Student: The target is IP17626p, from Drosophila: MAAGPSAGHLYLLYYRSQEDQVLEKSQDEGSSLYPDDLLLPCNKLAIIASIFGDIANNTKEILRQLRGILKLPGSAVDTIFYRSWKLQQFVVFAKELSERYEKEALVKMEVAGNIAHSTERSQLIGHTTLWEFPEHVDSYVHLGFLLLAEEVSLRQ

The starting minibinder is: MSKKIEELQKQVEAVKEEVAKVDPNSPDAVKRLIYLLATLMLLLGALFEVAQEVAKEEAREDFGEDN

The predicted pose of the binder on its target:
Amino acid sequence: MAAGPSAGHLYLLYYRSQEDQVLEKSQDEGSSLYPDDLLLPCNKLAIIASIFGDIANNTKEILRQLRGILKLPGSAVDTIFYRSWKLQQFVVFAKELSERYEKEALVKMEVAGNIAHSTERSQLIGHTTLWEFPEHVDSYVHLGFLLLAEEVSLRQ
Amino acid sequence: MSKKIEELQKQVEAVKEEVAKVDPNSPDAVKRLIYLLATLMLLLGALFEVAQEVAKEEAREDFGEDN
């Protein structure tokens, strides 16, 4: 239960860490941006954060029920329900995926905090590289999504 | 972009409702739970990409006034 912040919360922190840059641009350009817009979090990012939380909670509940079933004698542990994956493969993949997205969310939270305080160009380049090239959401994750969609025949 | 977020929100809510309907004593409970788990994982990936796009759009719009 002591999970780290959701990815949605990290996107909100990233947006807030950019507020000083937005305020300077608005003052220089006479933009139509209002102080109220700059003081309020982006509504889209707040909604996204809520959806991430809902996904995490539902995933945890499904995994809890599946793990309970795996513990029962005579469980369907070796049954192939779709094309080739056994139950345990779905559980392991879902757990690994959830952990990778959580780790990436923590990286983005750290980057958002450090960008606001970076004073050297090399620090800024390092931080933007971490943001643009997700370390934990990589080609393994992308291939996994393709295999999962093919396994259960989900439409894209 | 707002339509895409709304669609993802609807799909996650639909999954939540379907999870609540699953009878753990039903013979198809495991197969249904696996399908719902797979759906959630694909929605997680899609939502991550939408979040990346929203953050980039906000930054680009703020910069573009100097053009």
């Amino acid at each position: 239960m002591a999970a780290g912040p959701s990815a949605g919360h990290l996107y909100l922190l990233y947006y807030r860490s950019q507020e000083d840059q937005v305020l300077e641009k608005s003052q220089d350009e006479g933009s139509s941006l209002y102080p109220d817009d700059l003081l309020l979090p982006c509504n889209k990012l707040a909604i996204i954060a809520s959806i991430f939380g809902d996904i995490a909670n539902n995933t945890k509940e499904i995994l809890r029920q599946l793990r309970g079933i795996l513990k029962l004698p005579g469980s369907a542990v070796d049954t192939i329900f779709y094309r080739s994956w056994k139950l345990q493969q779905f559980v392991v993949f879902a757990k690994e995926l959830s952990e990778r997205y959580e780790k990436e969310a923590l990286v983005k939270m750290e980057v958002a905090g450090n960008i606001a305080h970076s004073t050297e160009r090399s620090q800024l380049i390092g931080h933007t590289t971490l943001w643009e090239f997700p370390e934990h959401v990589d080609s393994y994750v992308h291939l996994g999504f393709l295999l999962l969609a093919e396994e259960v025949s989900l439409r894209q | 972009m707002s339509k895409k977020i709304e669609e993802l929100q609807k799909q996650v809510e639909a999954v939540k409702e379907e999870v609540a309907k699953v009878d753990p004593n039903s013979p198809d409970a495991v197969k249904r739970l696996i399908y719902l788990l797979a759906t959630l994982m694909l929605l997680l990936g899609a939502l991550f990409e939408v979040a990346q796009e929203v953050a980039k759009e906000e930054a680009r719009e703020d910069f573009g006034e100097d053009n």

Tutor: Every structure and outcome here is a computed prediction, not an experimental measurement.

Student: The first design is F48H/A51Y/Q52E, in the binder's second helix. F48 lies against target Y11, Y101, E104, K108 and P134, A51 meets Y11 and I48, and Q52 grazes Y11, K108 and W131. What happens?

Tutor: Predicted binding is reduced, so the start remains our reference, the best design so far. H48 touches target F52 and Y101, Y51 meets L45, I48 and F52, and E52 has no steady partner. Trading phenylalanine for a more polar ring may cost packing, but no single swap can be blamed.

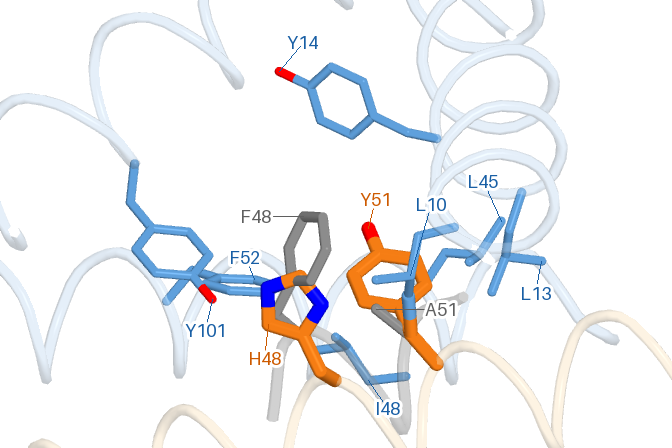
F48H and A51Y near target L45, I48, F52 and Y101, with old side chains gray, new ones orange and target residues blue. Here and below, any dashes link polar atoms that lie close in one sampled model; some don't hold up in repeat predictions, and the text doesn't count them.

Student: What about L42A? That second-helix leucine rests on target F145, A149 and L154.

Tutor: Predicted binding is essentially unchanged, and the reference stays. Alanine only brushes target F145, L154 and Q156, suggesting that the leucine's packing contributes little.

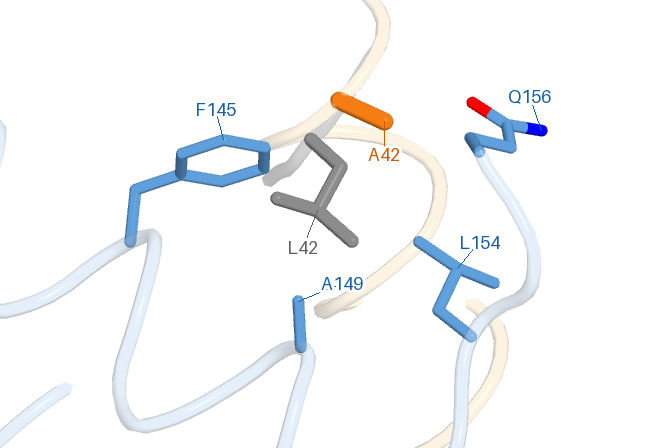
L42A beside target F145, A149, L154 and Q156.

Student: D62F changes an aspartate near the end of that helix, with no steady target contact.

Tutor: This is expected to help, and it becomes the reference. F62 lightly touches target L12 and R16, and the pose shifts: binder V12 and V19 gain backbone hydrogen bonds to target N58 and Q65, while binder I34 loses some packing. Such faint contact by the ring hardly explains the gain; the repositioning or the removed charge may matter.

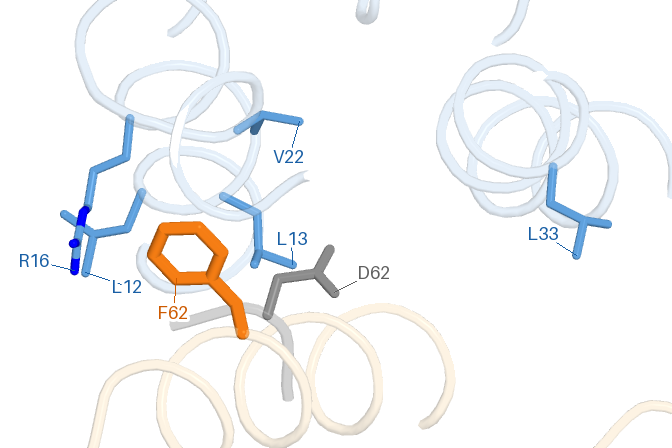
D62F with target L12, L13 and R16.

Student: And M41Q/Q52M/A59K? In the second helix, M41 sits against target F93, L97 and F145, Q52 skims S6 and E132, and A59 touches H9.

Tutor: Together they leave predicted binding about level, so none is kept. Q41 retains the methionine's partners, perhaps because it has a similar reach. M52 rests on target E132, and K59 on S6.

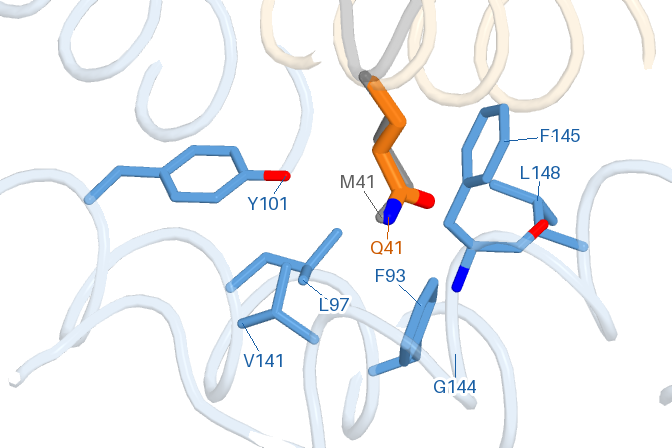
M41Q among target F93, L97 and F145.

Student: M41Q/E58V/A59K repeats two of those swaps. E58, in the same helix, contacts target L13 and P41.

Tutor: The combination is expected to enhance affinity, and all three swaps join the reference. Q41 keeps its neighbors, V58 packs against target P41 and L45, and K59 meets T128 and forms a salt bridge with E132. Valine plausibly suits that nonpolar patch better than glutamate, while lysine complements the acid. Still, M41Q and A59K brought no gain alongside Q52M, and E58V never appears alone, so the credit stays with the set.

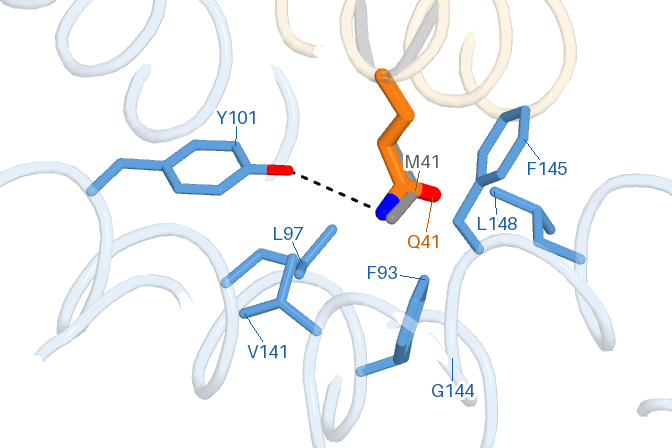
M41Q with target F93, L97, Y101 and F145.

Student: Next door, E57 touches target P41 and makes a salt bridge with K44. How does E57L fare?

Tutor: There is no real change in predicted binding, and we keep the reference. Leucine still touches P41 but cannot pair with K44, so that bridge appears dispensable.

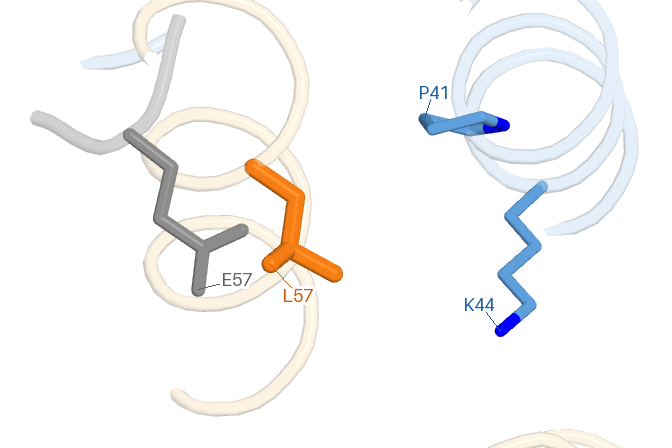
E57L beside target P41 and K44.

Student: In the first helix, V19 meets target E61 and I62, and its backbone hydrogen-bonds to Q65. What does V19I do?

Tutor: It is expected to make little difference and is not adopted. Isoleucine preserves those contacts and also reaches target N58. Its extra carbon seems to fit without adding much.

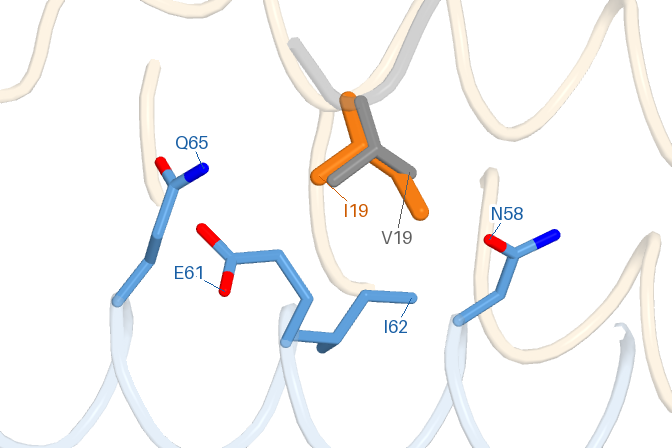
V19I near target N58, E61, I62 and Q65.

Student: V15A/L42V/E57Q spans both helices. V15 grazes target N58, L42 lies on F145 and L154, and E57 touches P41 and pairs with K44.

Tutor: Predicted binding holds steady, as does the reference. A15 has no stable contact, V42 just brushes target L154, and Q57 keeps P41 without the salt bridge. This fits the earlier tolerance at binder positions 42 and 57.

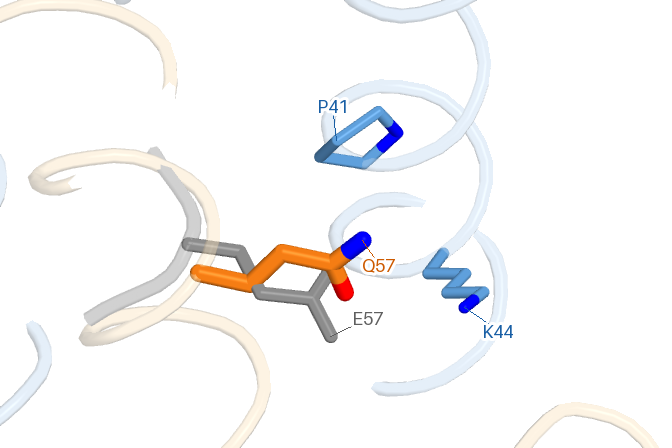
E57Q next to target P41 and K44.

Student: F63, at the far end of the second helix, packs against target R121, L124 and I125. What about F63I?

Tutor: Predicted binding is unchanged, so F63 stays. Isoleucine reaches the same residues, and an aromatic ring appears unnecessary.

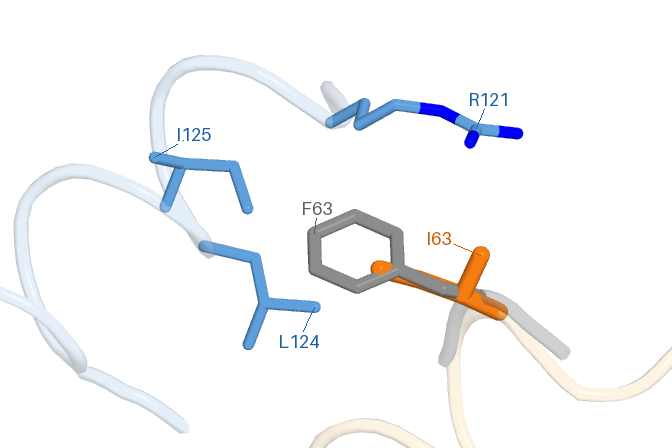
F63I by target R121, L124 and I125, with the old binder laid onto the new pose.

Student: L33K changes a leucine early in the second helix that contacts target I62, Q65 and L66.

Tutor: That swap is expected to hurt, and it is dropped. Lysine hydrogen-bonds to target Q65 and still touches L66, but loses I62. Binder V12 and V19 also lose their backbone hydrogen bonds. A charge probably sits poorly against these aliphatic side chains and unsettles the neighboring helix.

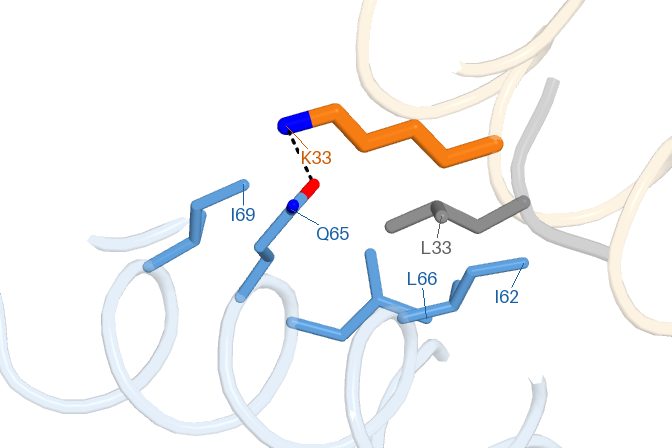
L33K among target I62, Q65, L66 and I69.

Student: How about I5L, near the start of the first helix, where isoleucine rests on target K44, I47 and I48?

Tutor: Predicted affinity stays about the same, leaving the reference in place. Leucine covers the same residues, so the branching of this nonpolar side chain seems unimportant.

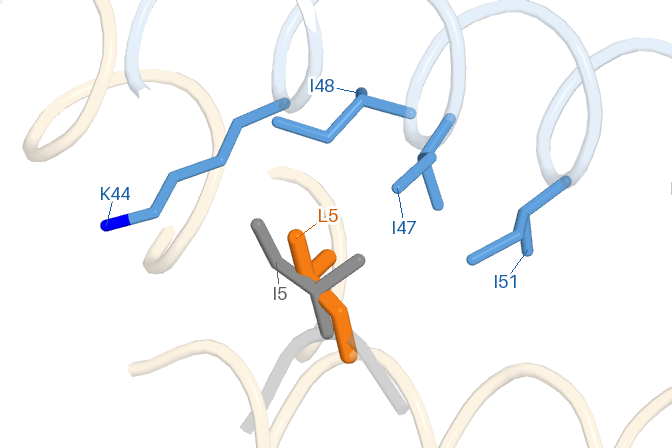
I5L against target K44, I47 and I48.

Student: In the second helix, K31 lies along target loop residues F81 and Y82, with a backbone hydrogen bond to Y82. And K31R?

Tutor: It is expected neither to help nor to hurt, so lysine remains. Arginine keeps those interactions and adds a hydrogen bond to the backbone of F81. That bond may merely replace one with water.

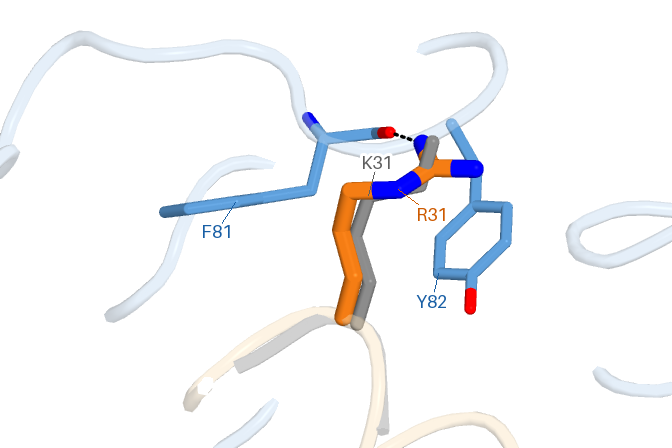
K31R beside target F81 and Y82.

Student: Q41Y returns to the glutamine sitting against target F93, L97 and F145.

Tutor: This is expected to reduce affinity, and Q41 stays. Tyrosine adds contact with target L148, but binder L37 loses target A94 and L97, and binder I34 loses L66. The site accepts flexible methionine or glutamine, so a bulky, rigid ring may push neighboring residues away from the target.

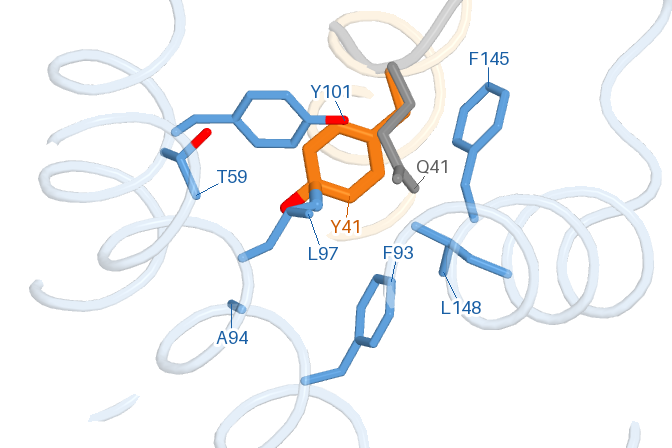
Q41Y among target F93, A94, L97, F145 and L148.

Student: What of L42E/L44A/F63Y, all in the second helix? L42 touches target F145 and L154, L44 meets F52, I55 and Y101, and F63 meets R121, L124 and I125.

Tutor: Predicted binding is much the same, and the reference stands. E42 keeps the leucine's partners, A44 loses target F52, and Y63 loses I125. Binder L40 gains target T59, while binder Q41 and F48 gain Y101, which may offset the smaller side chain at 44.

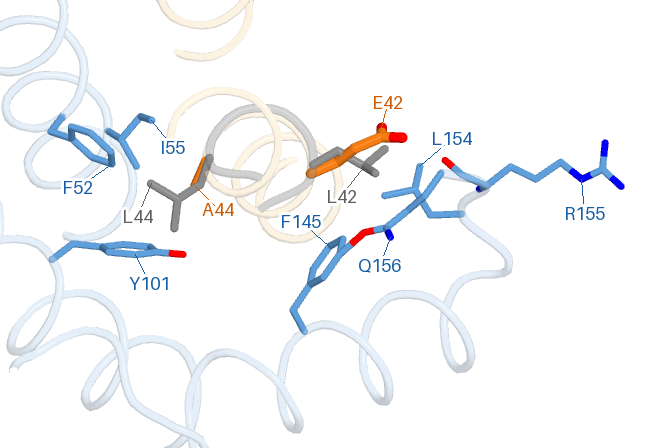
L44A and L42E with target F52, I55, Y101, F145 and L154.

Student: V30A shortens a valine at the start of the second helix that contacts target I69, F81 and L87.

Tutor: No clear change in binding is predicted, so it is not carried forward. Alanine retains I69 and F81 but misses L87. Binder I34 picks up target F81, perhaps compensating.

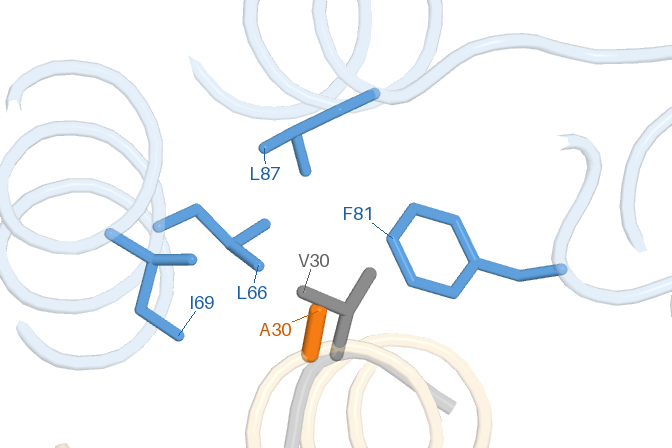
V30A near target I69, F81 and L87.

Student: F63K puts a charge where phenylalanine lies on target R121, L124 and I125.

Tutor: Predicted binding is again unchanged, and the reference stays. Lysine only grazes R121. With isoleucine, tyrosine and lysine all tolerated, this patch probably contributes little.

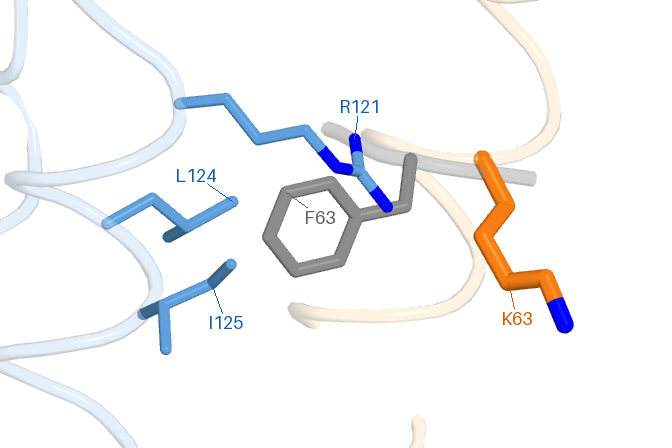
F63K near target R121, L124 and I125.

Student: Which design is best overall?

Tutor: The one carrying M41Q/E58V/A59K/D62F. Its predicted binding is greatly improved over the start, and its modelled interface is confident: MSKKIEELQKQVEAVKEEVAKVDPNSPDAVKRLIYLLATLQLLLGALFEVAQEVAKEVKREFFGEDN

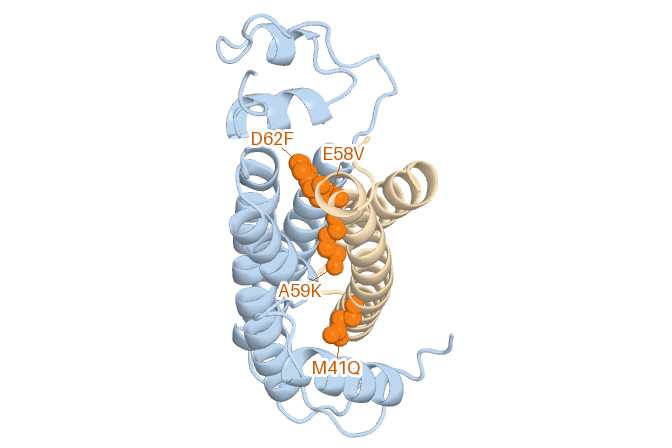
The final complex, with the target pale blue, the binder pale orange and side chains that differ from the start as orange spheres.

Student: So what does this target want from a binder?

Tutor: The predictions favor a long helix presenting nonpolar side chains to the target's helices, supported by a shorter one. Binder L33, I34, L37, L40 and L47 cover a surface that includes target I48, F52, I55, I62, L66, F90 and L97, with binder I5, V12 and V19 alongside. Of those long-helix positions, only 33 is probed directly, and it prefers leucine to lysine. Position 41 suits a slender, flexible side chain.

Toward the binder's tail, the predictions favor phenylalanine over aspartate at 62 and, as a set with Q41, valine at 58 against target P41 and L45 and lysine at 59 facing target E132. Binder positions 42, 57 and 63 accept varied chemistry, while 5, 19, 30 and 31 tolerate modest swaps. The changes to avoid, by these predictions, are lysine at 33, tyrosine at 41 and the F48H/A51Y/Q52E combination, even though each creates new contacts.